Changes to a nanobody against a bacterial plasmid stabilization protein

The target is a plasmid stabilization protein from bacteria: MKIVWTDEALADIEWIVEQVAEYASPESAYRYLEEFEKIVELASHFPKMGKLGQVKGTRELYPIKGKYRIVYHQPSENILEVITVVMARKLYP

The starting binder is a nanobody, numbered sequentially along its chain: EVQLVESGGGVVQPGGSLRLSCAASGFDIRFFRMYWYRQAAGIERELIASISIFGTPDYVDSVKGRFTISRDNSENTMYLQMNSLRAEDTGLYYCARPDPDDPDRRDPYNVEMAYWGQGTLVTVSS

Here is the predicted structure of the unmutated complex.
């Protein structure tokens, strides 16, 4: 299944990774990025693995020991689209 | 100690090709969207291309199809392959790293750069 990141989702994950690299460590930023990529790759094989999302038609993944929330949906049978990445305690929408 | 050093500029005939390099030090480009700008004489710097942390490129219309941005995270270096060069491509080419605290980070035309290289000169003339 093809993984598509919206412009918003790309900006979200770039922001998170840049902040972690700048204000924590490069090693932590690498592990965050790796975990984000791995969980989305896994969802591309098992698209119903995410919790049903607060927005209808979406599902949610909780990487980094539940600190973040990845919101995704399937616009077609062959595409998994990541809509946004936010801190899990942040209100969404 | 964040530094960006461009290289690979030179004089080339119209229709020719050049490959620019941007060597970064003091930070890991892996964690940043990276940008190329250019500046022709008498004109403000203009964004020409960016590349996401996943390697997804974005180009302005004037270079799309002719320029290819890429990154080699293991060498901490970004590249710009420029093909089918035209006289209007003449200028000083800069690589840049964004300001991580800029609230407009999601808009590549409004994002502010925290660090710039010195620039490498590209001259396209017959």

All structures and binding outcomes here are computed predictions, not measurements.

Trial 1. Q: Binder R105, in CDR3, lies against target W15 and forms a salt bridge with target E18. What happens to predicted affinity when R105K is introduced? A: It falls, and the starting design is kept. No reliable bound structure emerges. Lysine preserves the charge, so the site probably also depends on arginine's reach or on its flat guanidinium group, which suits a tryptophan ring.

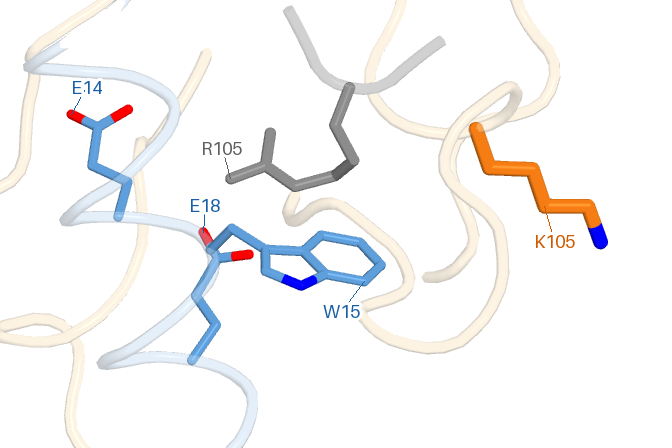
R105K is laid onto the earlier pose, with the old side chain gray, the new one orange, and target E14, W15 and E18 blue. These views use one predicted model apiece and draw its polar contacts as dashes; the description keeps to bonds found in a majority of the models.

Trial 2. Q: Binder R33, in CDR1, rests on target E14 and pairs with its charge. What is the verdict on R33W? A: Detrimental in the prediction, so R33 stays. The variant cannot be placed on the target with confidence. Tryptophan cannot form the salt bridge, and its rigid ring may be hard to fit beside the glutamate.

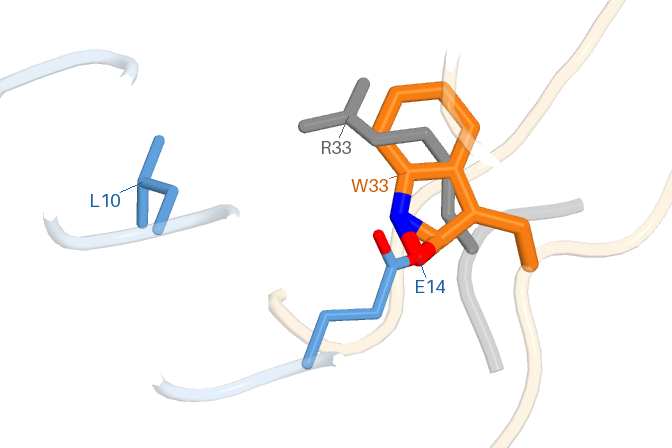
R33W is shown with target L10 and E14.

Trial 3. Q: Binder F31, in CDR1, sits among target V17, A21, P26, A29 and Y30. Is the binder worse after F31L than the best design so far? A: No, it is predicted to bind far better, and F31L is carried forward. Leucine touches the same residues. Nearby, binder D28 gains a hydrogen bond to target Y30, and binder F32 and I53 reach target A21 and V17, respectively. Binder F54 leaves target W5, and binder P100 loses a backbone hydrogen bond to target Q19. A smaller hydrophobic side chain may fit this patch better and let its neighbors settle closer.

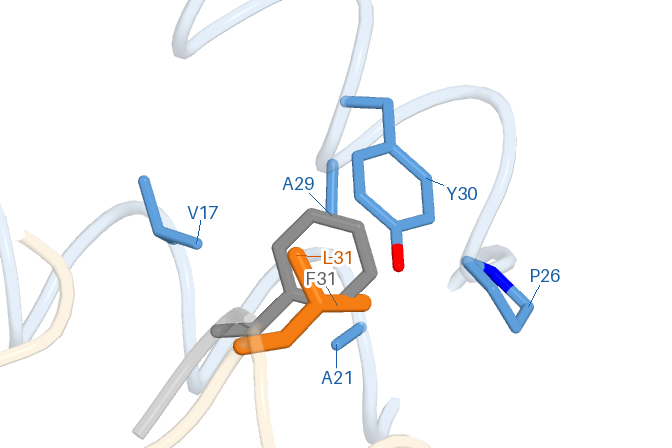
F31L is shown with target V17, A21, P26, A29 and Y30.

Trial 4. Q: Binder D28, in CDR1, now hydrogen-bonds to target Y30. What does D28R do to modelled affinity? A: It falls sharply, and the change is dropped. The variant has no dependable pose. Aspartate can accept a hydrogen bond from a tyrosine hydroxyl, a role that the long, positive arginine is unlikely to fill.

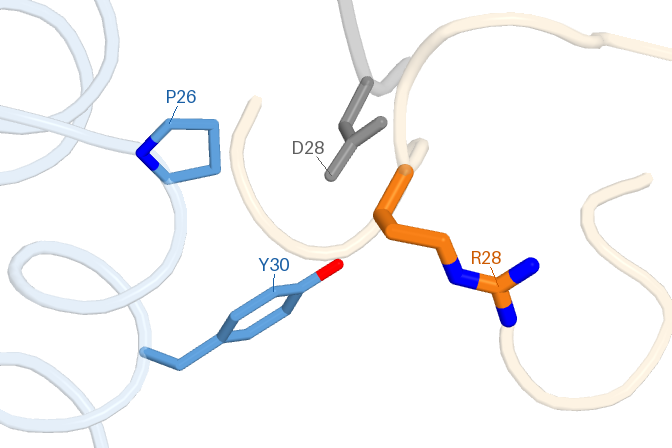
D28R is shown with target P26 and Y30.

Trial 5. Q: Binder S52, in CDR2, only grazes target E14, while binder Y115, in CDR3, makes no lasting target contact. What is the verdict on S52Y with Y115R? A: Strongly detrimental to predicted binding, and neither is kept. No convincing complex forms. Tyrosine may crowd the space beside target E14, or losing binder Y115 may unsettle CDR3, but the two effects cannot be separated.

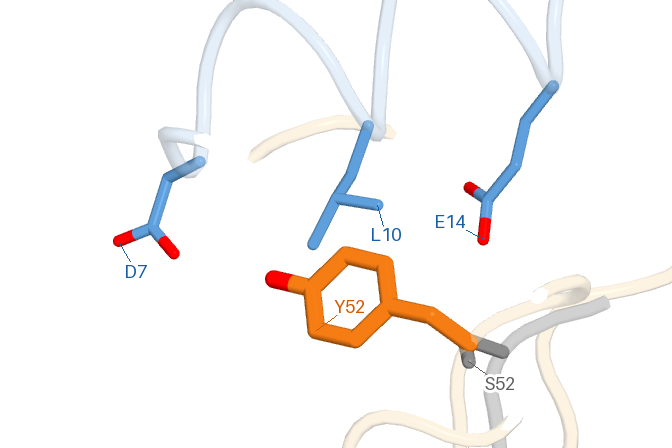
S52Y is shown with target D7, L10 and E14.

Trial 6. Q: Binder I53, in CDR2, touches target E14 and V17 and makes a backbone hydrogen bond to that glutamate. Does I53L make a worse binder than the best design so far? A: Yes, it is predicted to bind worse, so isoleucine stays. Leucine touches both residues but loses the hydrogen bond, while binder P100 gains contact with target Y23. Moving the side chain's branch point may nudge the backbone out of bonding position.

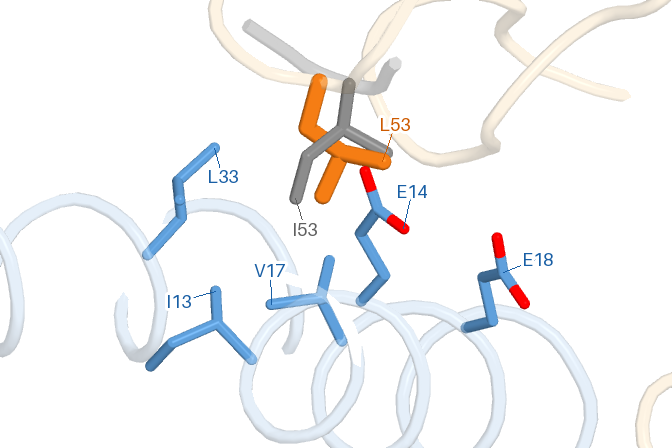
I53L is shown with target I13, E14, V17, E18 and L33.

Trial 7. Q: Binder S52 lightly brushes target E14. What happens to computed affinity with S52G? A: It holds about steady, and serine is retained. Glycine makes the same faint contact, which suggests that the serine hydroxyl contributes little.

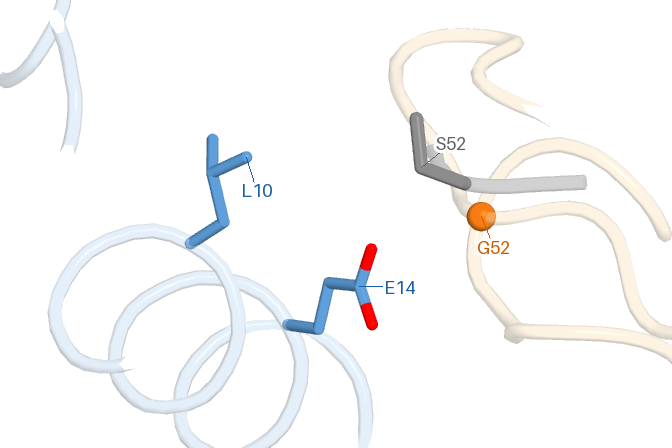
S52G is shown with target L10 and E14.

Trial 8. Q: Binder P100, in CDR3, leans on target E22. What is the verdict on P100Y? A: Detrimental as modelled, so proline stays. Tyrosine contacts target E14, W15 and E18, with a hydrogen bond to E14 and a backbone one to E18. Binder S52, I53 and F54 also gain contact with target L10, I13 and W5, respectively. However, binder D28 loses its bond to target Y30, and binder L31 leaves target A21 and P26. The large ring seems to shift the binder, buying new contacts at the cost of more valuable ones in CDR1.

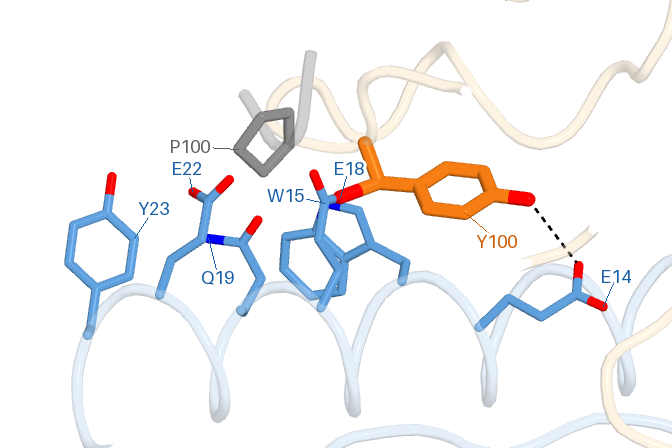
P100Y is shown with target E14, W15, E18, Q19, E22 and Y23.

Trial 9. Q: Binder R33 lies against target E14, forms a salt bridge with it and makes a backbone hydrogen bond to target E18, which binder P98 in CDR3 just reaches. Is the binder worse after R33L and P98E? A: Yes, it is predicted to bind far worse, and both are discarded. Its position on the target is uncertain. Removing a positive charge and adding a negative one probably suits these glutamates poorly, though each change's share is unknown.

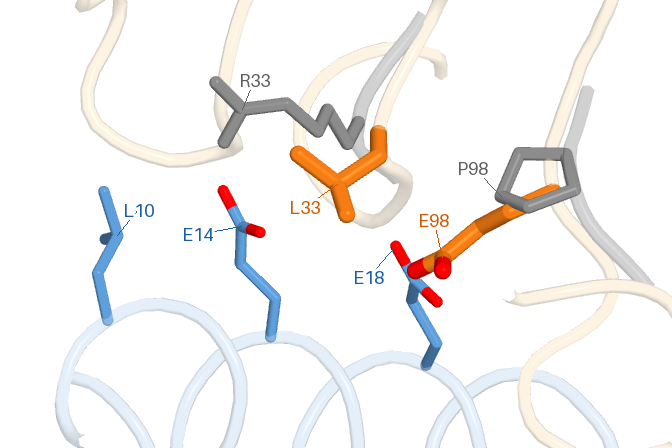
R33L and P98E are laid onto the earlier pose with target L10, E14 and E18.

Trial 10. Q: Binder E112, in CDR3, has no consistent contact with the target. What happens to predicted affinity when E112P is introduced? A: It rises, and E112P joins F31L in the best design so far. Proline makes no consistent contact either, so contacts do not explain the gain. It might stiffen the loop, or help by removing a negative charge from a binder facing an acidic surface.

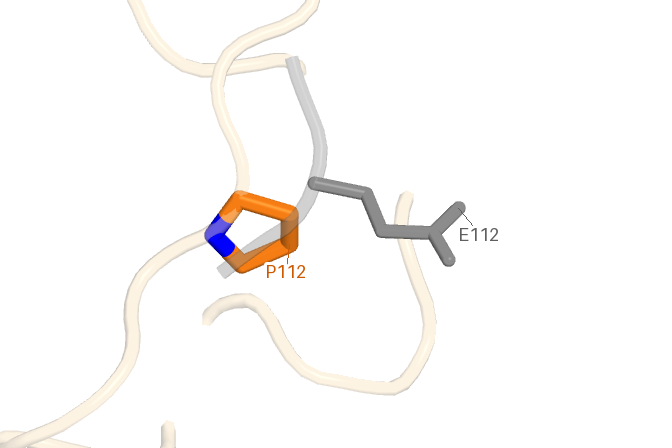
E112P is shown with no target residue close enough to be drawn.

Trial 11. Q: Binder R106, in CDR3, lies against target W15 and near the like charge of target K90. What is the verdict on R106W? A: Strongly detrimental to computed binding, so arginine stays. Tryptophan only skims target A11, and binder P100 loses a backbone hydrogen bond to target W15. Any relief from charge repulsion appears to be outweighed by the loop's poorer hold around that target residue.

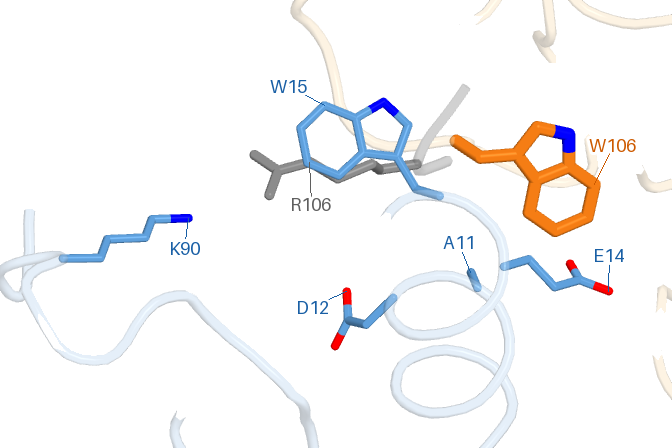
R106W is shown with target A11, D12, E14, W15 and K90.

Trial 12. Q: Binder F32, in CDR1, covers target E18 and A21, and binder R97, in CDR3, forms a salt bridge with target E22. Do F32N and R97L leave a worse binder than the best design so far? A: Yes, it is expected to bind far worse, and neither is kept. No trustworthy pose is found. The pair removes both an aromatic surface and a charge partner, and either loss could be responsible.

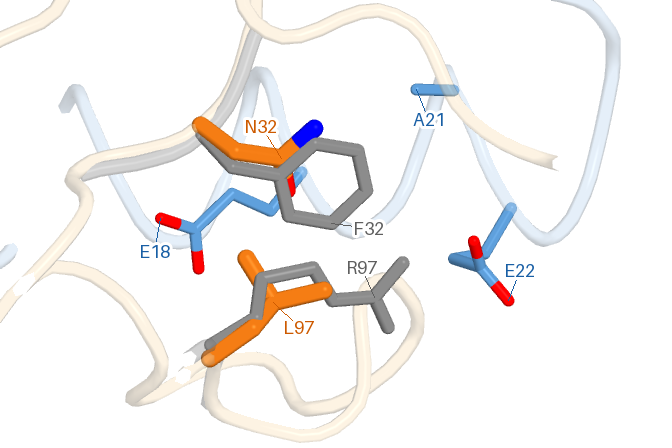
F32N and R97L are laid onto the earlier pose with target E18, A21 and E22.

Trial 13. Q: Binder D28 touches and hydrogen-bonds to target Y30, while binder F32 meets target E18 and A21. How does modelled affinity respond to D28T with F32Y? A: It falls, and both are dropped. Threonine touches target Y30 without the bond, while tyrosine keeps the ring's contacts and adds a hydrogen bond to target E22. Binder R30 gains a salt bridge with target E37, and binder I53 and R106 reach target I13 and E8. Yet binder R33 and P100 lose their backbone hydrogen bonds to target E18 and W15. The lost bonds may outweigh the gains, though neither change can be blamed alone.

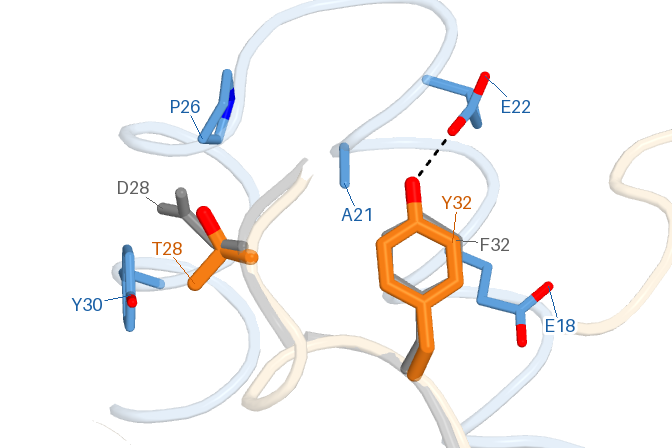
D28T and F32Y are shown with target E18, A21, E22, P26 and Y30.

Trial 14. Q: Binder Y109, in CDR3, rests against target D7 and hydrogen-bonds to it. What is the verdict on Y109E? A: Neutral in the prediction, so the best design so far stands. Glutamate makes no lasting target contact, suggesting that the link to target D7 is dispensable.

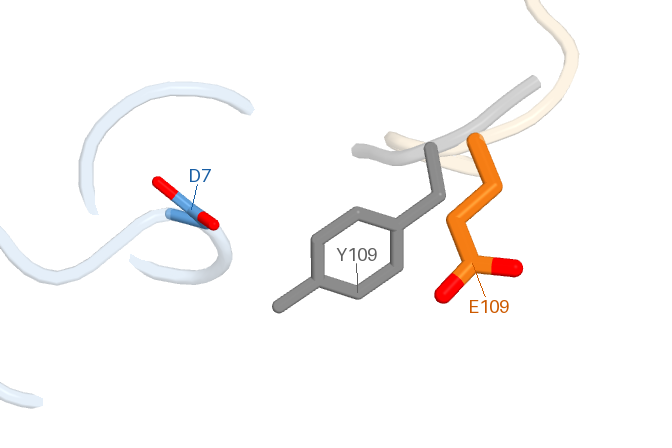
Y109E is shown with target D7.

Trial 15. Q: Binder P98 has only a glancing contact with target E18. Is the binder worse after P98V? A: No, it is predicted to bind about the same, and the change is not adopted. Valine does not consistently reach the target, so the original contact probably counts for little.

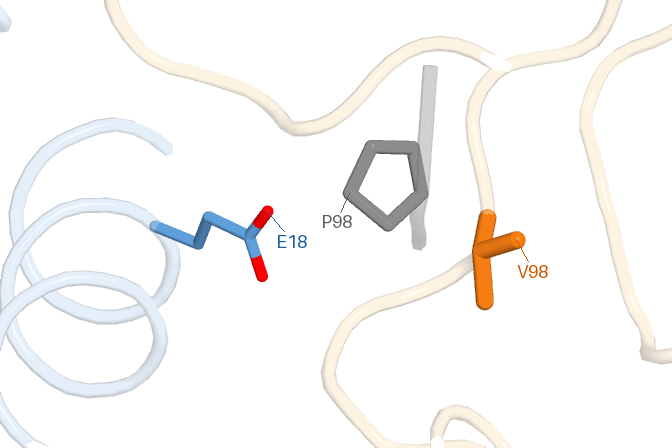
P98V is shown with target E18.

Trial 16. Q: Neither binder T56, in CDR2, nor binder D99, in CDR3, stays in contact with the target. What happens to computed affinity with T56I and D99N? A: It rises, and both are carried forward. Isoleucine just brushes target L10, and asparagine has no regular partner, so contacts explain little. Extra hydrophobic surface or less negative charge near the target's glutamates could help, but neither change is tested alone.

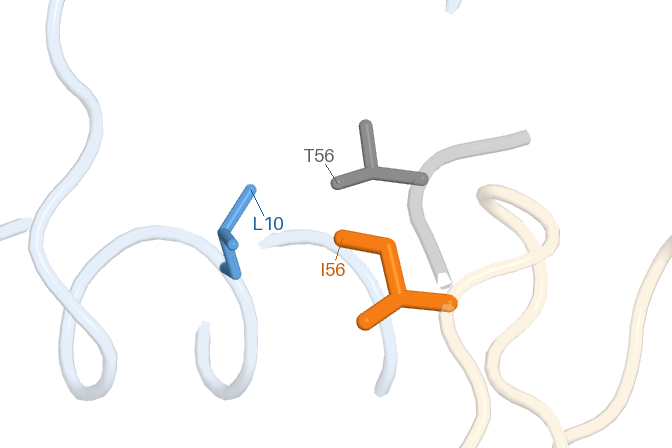
T56I is shown with target L10.

Trial 17. Q: Binder I53 still touches target E14 and V17, with a backbone hydrogen bond to the former. What is the verdict on I53L in this updated design? A: Detrimental to predicted binding, so isoleucine remains. As in trial 6, leucine keeps the packing but loses the bond, which supports the idea that isoleucine's shape positions the backbone.

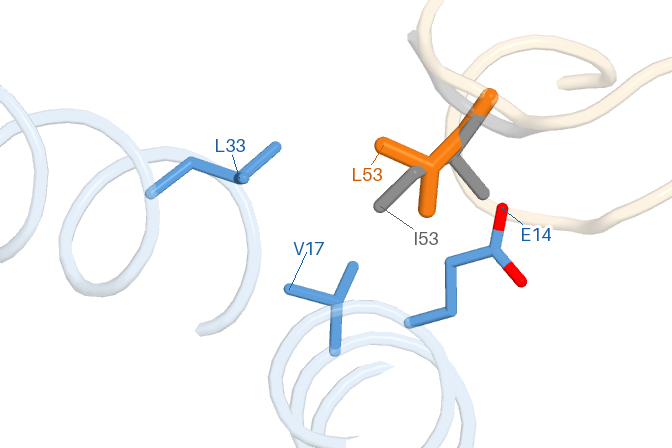
I53L is shown with target E14, V17 and L33.

Trial 18. Q: Binder L31 nestles among target V17, A21, P26, A29 and Y30. Is the binder worse after L31K than the best design so far? A: Yes, it is predicted to bind far worse, and leucine stays. The variant finds no well-defined placement. Burying a charged amine in this largely nonpolar patch is probably too costly.

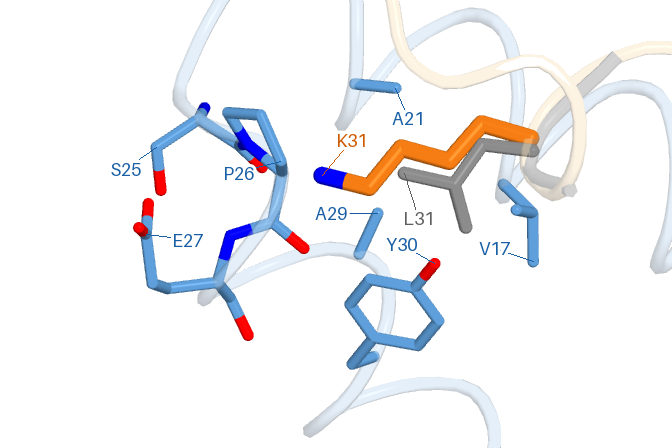
L31K is laid onto the earlier pose with target V17, A21, S25, P26, E27, A29 and Y30.

The best design overall carries F31L, T56I, D99N and E112P, and is predicted to bind far better than the start, with a confidently modelled interface: EVQLVESGGGVVQPGGSLRLSCAASGFDIRLFRMYWYRQAAGIERELIASISIFGIPDYVDSVKGRFTISRDNSENTMYLQMNSLRAEDTGLYYCARPNPDDPDRRDPYNVPMAYWGQGTLVTVSS

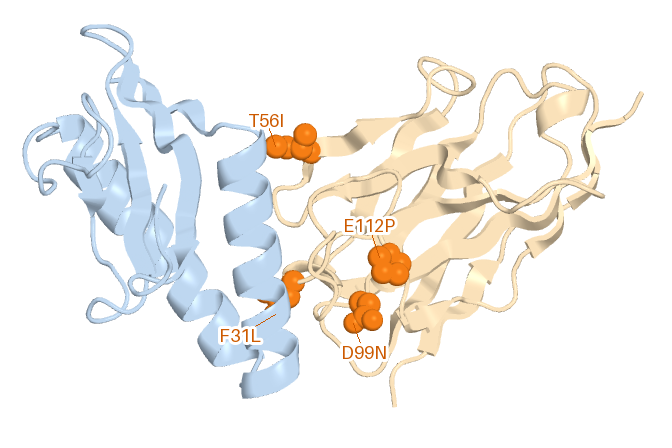
The final complex is shown with the target pale blue, the binder pale orange, and side chains that differ from the start as orange spheres.

The predictions favor a binder that combines well-fitted hydrophobic side chains with positive charges along the target's helices. At binder position 31, facing target V17, A21, P26, A29 and Y30, they strongly prefer leucine to phenylalanine or lysine. Binder F32, I53 and F54 extend the packing, the last onto target L10, I13 and L33, and position 53 favors isoleucine over leucine.

Binder R33, R105 and R97 pair with target E14, E18 and E22, respectively, and even lysine falls short at 105. Binder D28 and R30 hydrogen-bond to target Y30, binder D101 does so to target Y23, and binder P100 lies against target E18 and E22. Binder positions 52, 98 and 109 each tolerate a substitution. Both gains away from the main contacts include removing a CDR3 acid, though charge is not established as the cause.

The predictions argue against replacing the salt-bridging arginines, putting positive charge at binder position 28 or 31, or placing a large aromatic ring at 100 or 106. They also disfavor variants that add contacts while disturbing the fit of CDR1 or the existing hydrogen bonds.